A nanobody against a DUF1659 protein from Selenomonas

A phenylalanine on a β-strand marks this site on the DUF1659 domain-containing protein from Selenomonas sp. The strand offers backbone groups for hydrogen bonding, a histidine-bearing loop follows it, and a nearby helix presents a run of aliphatic side chains. All structures and binding effects here are computed rather than measured, and they may be mistaken.

The target: MVVIPQRSRADDDRAALLRYKGGFIMEAKKEDKTCALKLKCVKGQTESGRDVYTMLTFSHVNPEVADGDMFEVAGLIGRLQEMTVADVVRADSASLVAE

The starting nanobody, 126 residues long: QVQLVESGGGPVEAGGSLRLSCAASGRTLEGYFFAWFRQAPGKEREFLSVLFWNGTILSIADSVKGRFTMSRDPAKITVYLQMNGLKPEDTAVYYCAARIVYGDIDGWDASYFDDWGQGTQVTVSS

Computed backbone of the complex, before any changes:
């Protein structure tokens, strides 16, 4: 039975993983994250019965709010204003900078 | 119209904690945003955090993120601000504010909110 020497780097570090991608890769991170919640709501109908839409925008939402919580808030807002929510959009933005 | 009464302020040493309460009363609070603001002497009111009536925290200012947490009592119309790791620069009058959801929201500045409490003083000593 041949025993293969064990590498002492069980955590073969991030440097080894980064080299796999064809050289050292600069790590990047997000900064200046922003978030807005946008709702496309039906506010009424034309005389011919076509839906009339309005957009509700809630800017300056914490980017760390979970998608499920945002979706629930959107639904509640629609019901409270007696409007059907036709579309829910989460708009996130961030700068990318070197670490 | 919503009546708001803050309490729980007072002196505290740096590094300490306080929990502010805002008792709300009115016909219905369904559909309201609740926010905390603060105002240090000679400065404008500073937005801290906003919560929708269902308990969802929609925004928190970077200056207090990680230290302050908004919440509400689901059985009562009371909104809280838990403040940890307090610093002398947190010294201010703290205000609870409310606004029923209507239309667009472009930021959470003080002009957005219709109903305000009287404020409660927080003084952080070094």
């Amino acid at each position: 039975m041949v025993v293969i020497p064990q590498r002492s780097r069980a955590d073969d570090d991030r440097a080894a993983l980064l080299r796999y991608k064809g050289g050292f890769i600069m790590e990047a991170k997000k900064e200046d994250k922003t978030c807005a919640l946008k709702l496309k709501c039906v506010k009424g109908q034309t005389e011919s019965g076509r839906d009339v839409y309005t957009m509700l925008t809630f800017s300056h939402v914490n980017p760390e709010v979970a998608d499920g919580d945002m979706f629930e808030v959107a639904g509640l807002i629609g019901r409270l204003q007696e409007m059907t929510v036709a579309d829910v959009v989460r708009a996130d933005s961030a700068s990318l900078v070197a670490e | 119209q919503v009546q708001l009464v803050e309490s729980g302020g007072g002196p505290v040493e740096a590094g300490g904690s306080l929990r502010l309460s805002c008792a709300a009363s009115g016909r219905t609070l369904e559909g309201y945003f609740f926010a905390w603001f603060r105002q240090a002497p000679g400065k404008e009111r500073e937005f801290l955090s906003v919560l929708f009536w269902n308990g969802t925290i929609l925004s928190i200012a970077d200056s207090v993120k990680g230290r302050f947490t908004m919440s509400r009592d689901p059985a009562k119309i009371t909104v809280y601000l838990q403040m940890n790791g307090l610093k002398p620069e947190d010294t201010a009058v703290y205000y609870c504010a409310a606004r029923i959801v209507y239309g667009d929201i472009d930021g959470w500045d003080a002009s957005y909110f219709d109903d305000w409490g009287q404020g409660t003083q927080v003084t952080v000593s070094s």

Numbering is sequential along each chain, with no antibody scheme. That phenylalanine is target F58, and the binder approaches it with F33 from CDR1 and V101 and I105 from CDR3. Binder residues 104 to 108 hydrogen-bond along target T57, S59 and H60, while CDR2 covers target V73, L76 and I77 on the helix. Each trial is compared with the parent, the best design up to that point.

The first trial, D104→S in CDR3, appears beneficial to predicted binding. The aspartate hydrogen-bonds to the backbone of target T57, and serine keeps that bond while also settling against the threonine. A small neutral hydroxyl probably does the same job without the cost of partly desolvating a carboxylate. This variant becomes the parent.

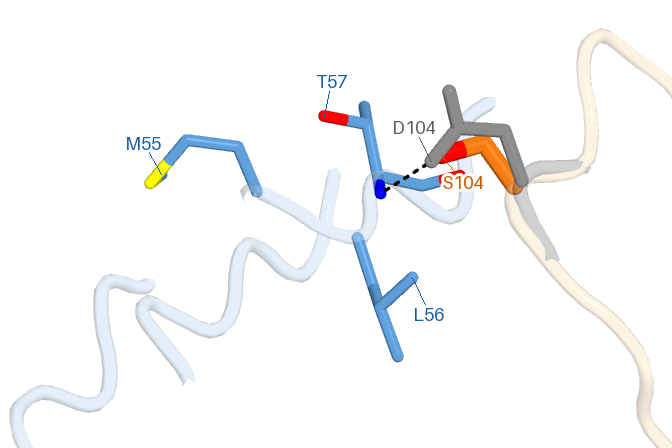
D104→S beside target M55, L56 and T57, with the old side chain gray, the new one orange and target residues blue. In every panel, a dashed line is a polar contact in that particular model; the discussion ignores those that don't recur across predictions.

With Y102→E and Y112→R installed in CDR3, the nanobody is predicted to be a superior binder. Neither tyrosine has a steady target contact; E102 only grazes target Q81, and R112 makes no lasting contact either. Elsewhere, binder W53 gains target L80 and binder V101 loses target F58. These shifts do not clearly explain the improvement, nor can we credit either substitution alone. Both join S104 in the parent.

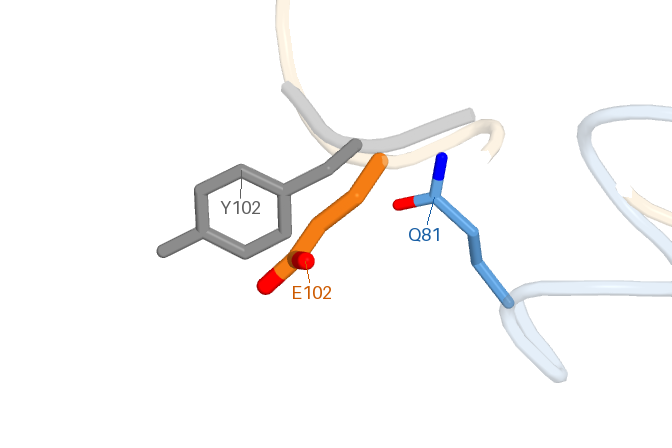
Y102→E with target Q81.

For G31→R with F33→K in CDR1, the prediction is strongly affinity-reducing. In the parent, G31 just reaches target L80 and F33 lies against target F58. The variant cannot be placed reliably, so there are no new contacts to read. Bringing positive charges to a nonpolar surface while removing an aromatic partner is a plausible cause, and the pair is dropped.

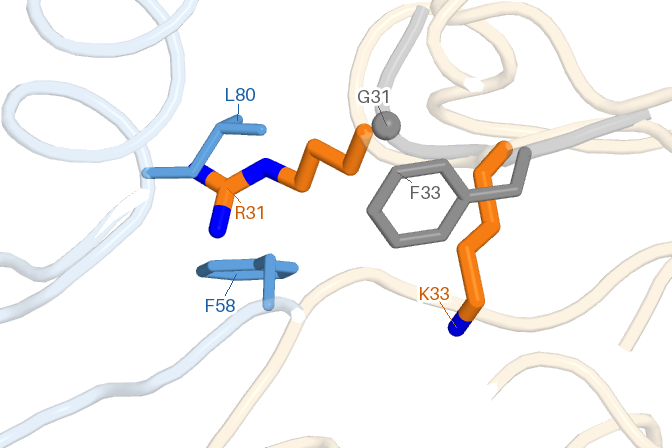
G31→R and F33→K with target F58 and L80.

As I read the prediction, G103→N in CDR3 is a loss for binding. Glycine lightly touches target L56, F58 and Q81, and asparagine retains only the first two. Binder V101 trades target L80 for F58 and gains a backbone hydrogen bond to Q81, while binder G107 gains one to target H60. The extra bonds bring no net benefit, perhaps because the loop sits best with a flexible glycine here. G103 stays.

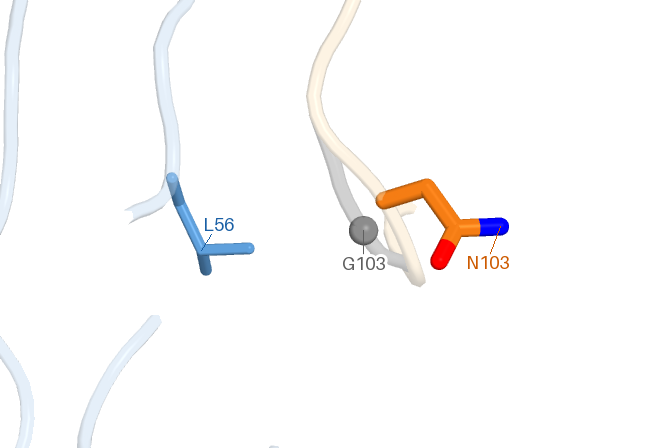
G103→N with target L56.

The CDR2 pair N54→A and L58→V appears highly detrimental to predicted binding. N54 rests on target L76, which alanine scarcely reaches. Binder L58 pairs backbone to backbone with target N62, and valine still bonds to that residue through its own backbone. The loop's contacts shift, however: binder W53 loses target L76 and L80, and T56 loses V73, while binder I57 picks up V61 and V73, and F52 picks up L80. The new packing seems a poor substitute for the old, and neither substitution is kept.

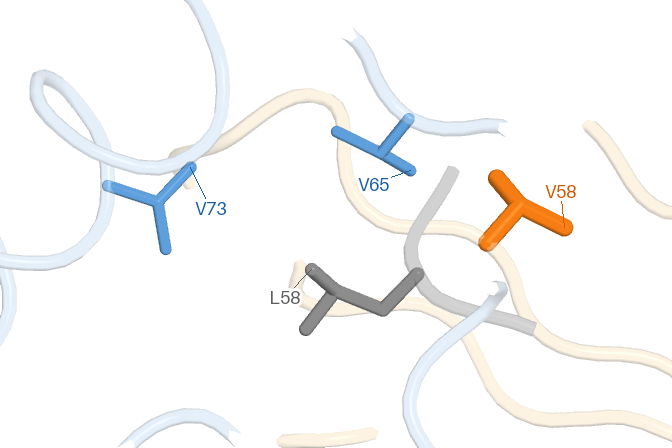
L58→V with target V65 and V73.

With F52→H and S59→F in CDR2, we can expect a far inferior binder. F52 normally spans target V73, L76 and I77, and binder S59 hydrogen-bonds to the backbone of target H60. No dependable complex emerges for the variant. Histidine is a polar ring for such a greasy patch, and phenylalanine cannot supply serine's hydroxyl, so either could be responsible. The parent stands.

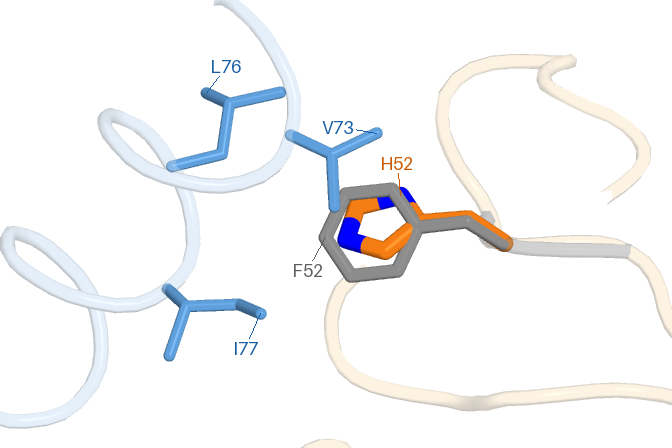
F52→H, with the variant overlaid on the earlier design's pose, beside target V73, L76 and I77.

On its own, G31→Q in CDR1 is predicted to be sharply affinity-reducing. Glutamine makes fuller contact with target L80 than glycine does, but binder W53 loses L76 and L80, and binder F52 exchanges I77 for L80. New contacts from binder V101 and G103 to target Q81 do not compensate. I infer that a long side chain here unsettles the CDR2 aromatics, which would also fit the earlier arginine variant. Glycine remains.

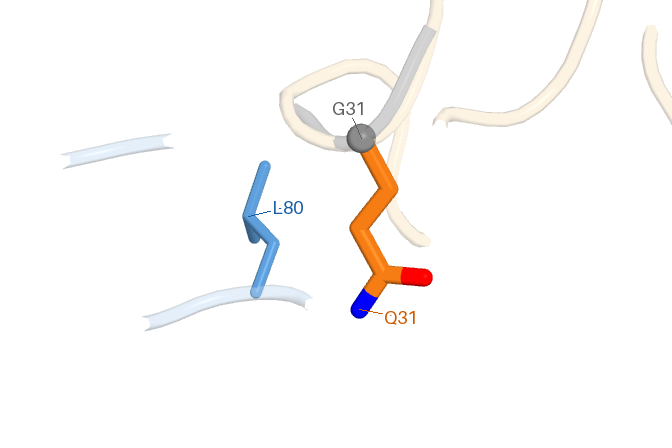
G31→Q with target L80.

The way I see it, V101→L in CDR3 is a predicted loss for binding. Valine sits against target I77 and L80, and leucine keeps both while extending to F58 and Q81. The contacts alone do not account for this result. Possibly the compact, β-branched valine fits the space or supports the loop better, and it is retained.

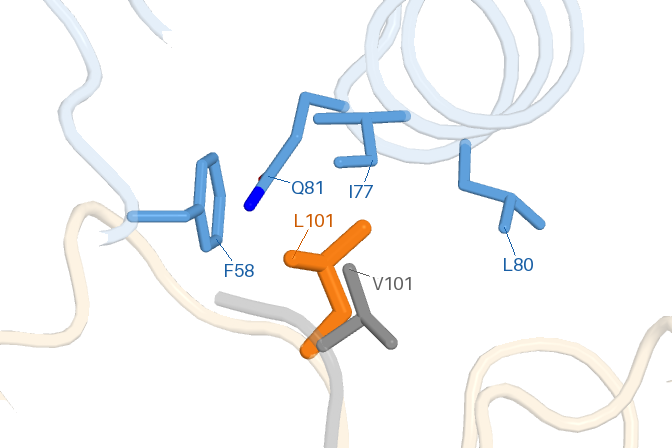
V101→L among target F58, I77, L80 and Q81.

Together, D106→Y and G107→N in CDR3 appear inconsequential for predicted binding. The aspartate side chain and glycine backbone both hydrogen-bond to target S59. In the variant those bonds go, tyrosine leans on target T57, and asparagine brushes target H60. Either the new packing offsets the loss or those bonds contribute little. With no clear gain, the parent is unchanged.

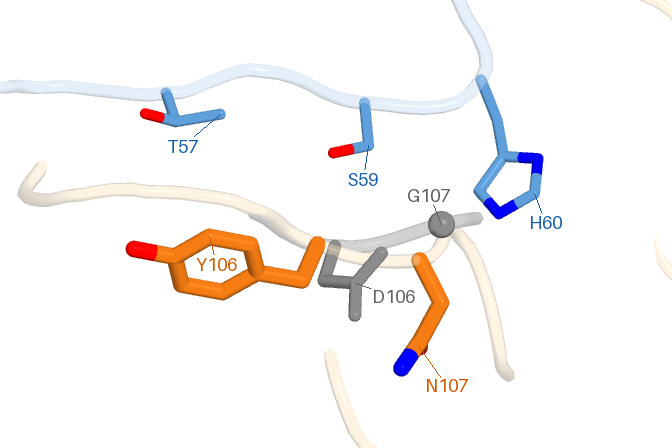
D106→Y and G107→N with target T57, S59 and H60.

With D106→S and W108→Y in CDR3, the model anticipates a much weaker binder, and it finds no convincing placement. In the parent, D106 bonds to target S59, while W108 lies against target H60 and hydrogen-bonds to the backbone of S59 and H60. Since D106 was just replaced without evident cost, I suspect the tryptophan, whose broad ring and indole NH tyrosine cannot reproduce. The trial does not isolate it, and both substitutions are discarded.

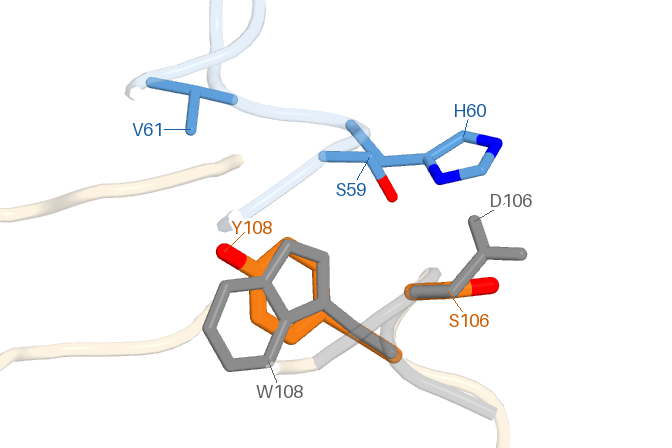
D106→S and W108→Y with target S59, H60 and V61.

The computed verdict on W53→L in CDR2 is affinity-reducing. Tryptophan covers target L76 and L80, whereas leucine makes only glancing contact with them. Its binder neighbors adjust, with F52 reaching target L80, N54 reaching E72 and T56 reaching V65. Hydrophobicity alone seems insufficient here, as the indole's breadth is probably what bridges successive helical turns. W53 is kept.

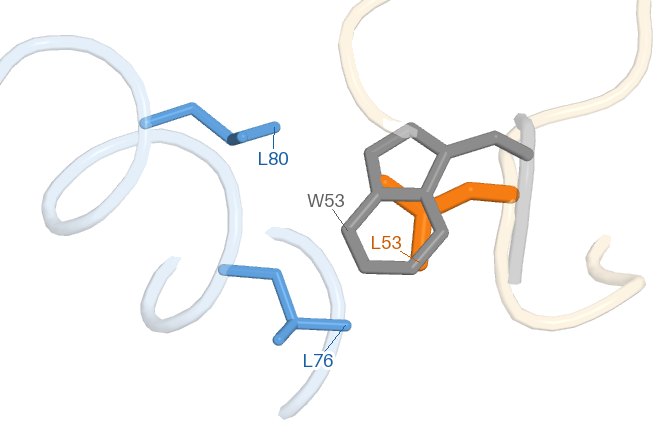
W53→L with target L76 and L80.

To my eye, L58→Q in CDR2 is a major predicted loss for binding. The leucine's hydrogen bond with target N62 is between backbones, which glutamine could in principle preserve, yet the variant has no trustworthy binding mode. The side chain therefore seems to matter, perhaps by seating CDR2 near target V65 and V73. A need for leucine's shape as well as its nonpolar character would fit the valine variant too. L58 stays.

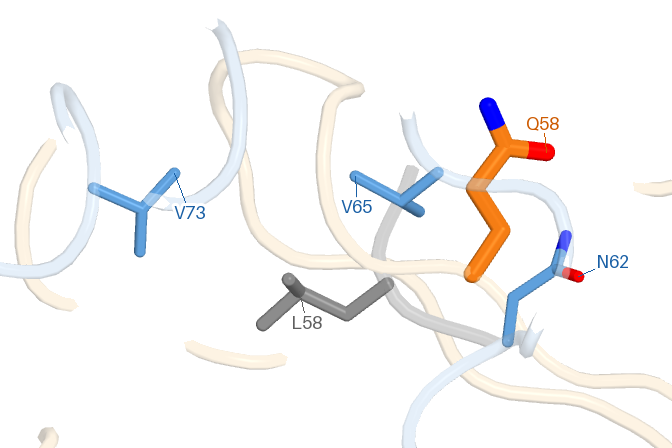
L58→Q with target N62, V65 and V73.

The CDR2 combination F52→W and L58→F appears severely detrimental to predicted binding. The parent's F52 contacts with target V73, L76 and I77, and its L58 bond to target N62, give way to a complex too uncertain to interpret. Both replacements are hydrophobic but bulkier, so crowding is a reasonable guess, though we cannot say at which position. Neither is carried forward.

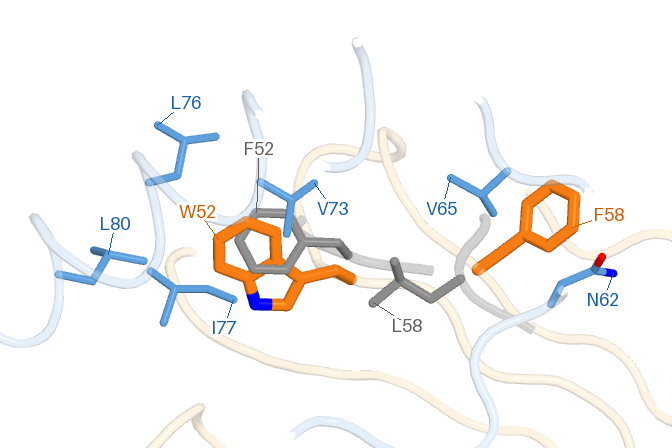
F52→W and L58→F with target N62, V65, V73, L76, I77 and L80.

With S104→V and W108→Q in CDR3, the nanobody is again expected to be far inferior, and its position on the target is unresolved. Valine lacks the hydroxyl that bonds to the backbone of target T57, and glutamine lacks the ring that rests on target H60. Both ends of the strand-binding segment are thus altered at once. This strengthens the suspicion about W108 without settling it, and the parent is retained.

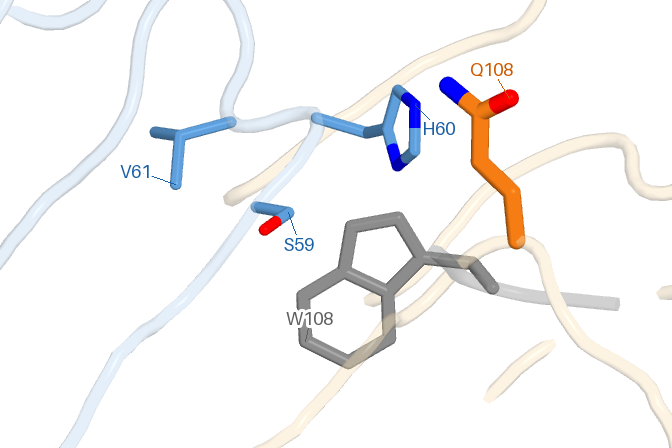
W108→Q with target S59, H60 and V61.

For F33→Y in CDR1 with F52→M in CDR2, the forecast is strongly affinity-reducing. F33 lies firmly against target F58, but tyrosine only skims F58 and I77. Methionine keeps the contacts of F52 with target V73, L76 and I77, binder L58 gains V73, and binder G103 gains a backbone bond to Q81. The added hydroxyl may sit badly in this nonpolar junction, or flexible methionine may fill it less well than a ring. Both phenylalanines remain.

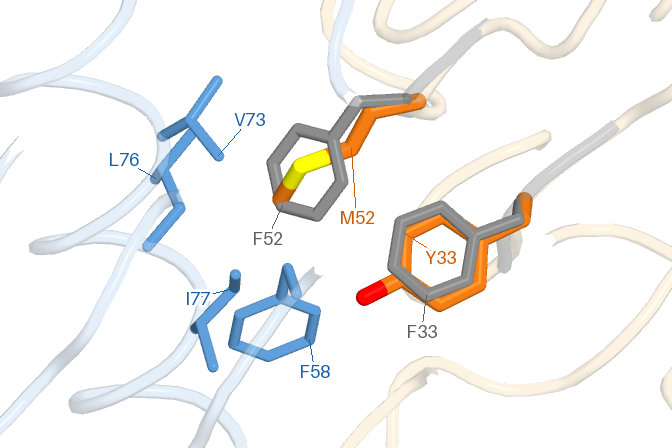
F33→Y and F52→M with target F58, V73, L76 and I77.

As I see it, T56→V in CDR2 is a non-event for predicted binding. Threonine touches target V73, and the similarly shaped valine keeps that contact and adds target D69. The hydroxyl seems dispensable, while a methyl in its place offers no clear advantage, so T56 stays.

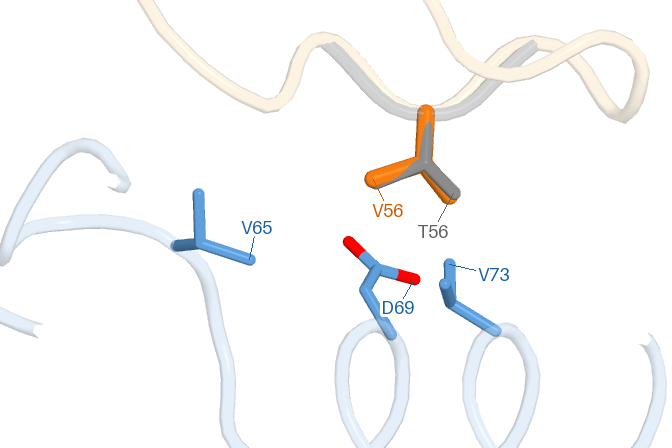
T56→V with target V65, D69 and V73.

The best design overall comes from the second trial and carries Y102→E, D104→S and Y112→R. It is predicted to bind far better than the starting nanobody, with moderate confidence in its modelled interface.

Its sequence: QVQLVESGGGPVEAGGSLRLSCAASGRTLEGYFFAWFRQAPGKEREFLSVLFWNGTILSIADSVKGRFTMSRDPAKITVYLQMNGLKPEDTAVYYCAARIVEGSIDGWDASRFDDWGQGTQVTVSS

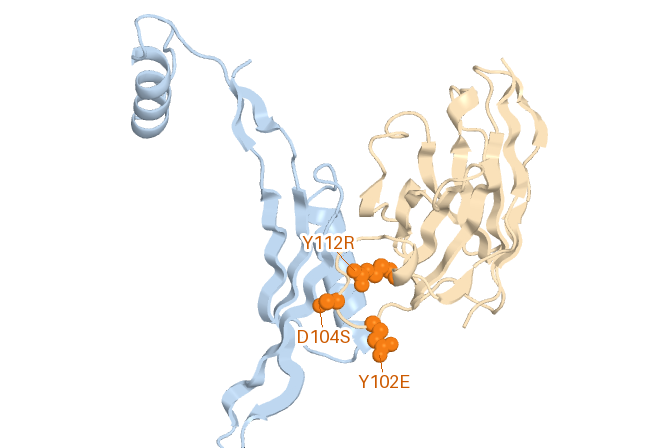
The whole final complex, with the target pale blue, the binder pale orange and side chains that differ from the start as orange spheres.

The predictions favor a binder that follows the target's strand with hydrogen bonds and covers its helix with well-fitted nonpolar side chains. Along the strand, binder I105 pairs its backbone with target T57 and S59, and serine is preferred to aspartate at binder 104. Tryptophan at 108, against target H60, and phenylalanine at 33, against target F58, look worth keeping, although both were changed only in pairs. Over target V73, L76, I77 and L80, the favored binder residues are tryptophan at 53, compact valine at 101 and, on paired evidence again, phenylalanine at 52. Leucine at binder 58 suits the approach to target N62.

The models tolerate valine at binder 56 and the tyrosine–asparagine pair at 106 and 107, and they favor E102 with R112 for reasons the contacts leave open. They argue against replacing the binder's glycines at 31 and 103 with larger residues, against putting polar or charged groups into the nonpolar patch, and against adding bulk simply to reach more of the target.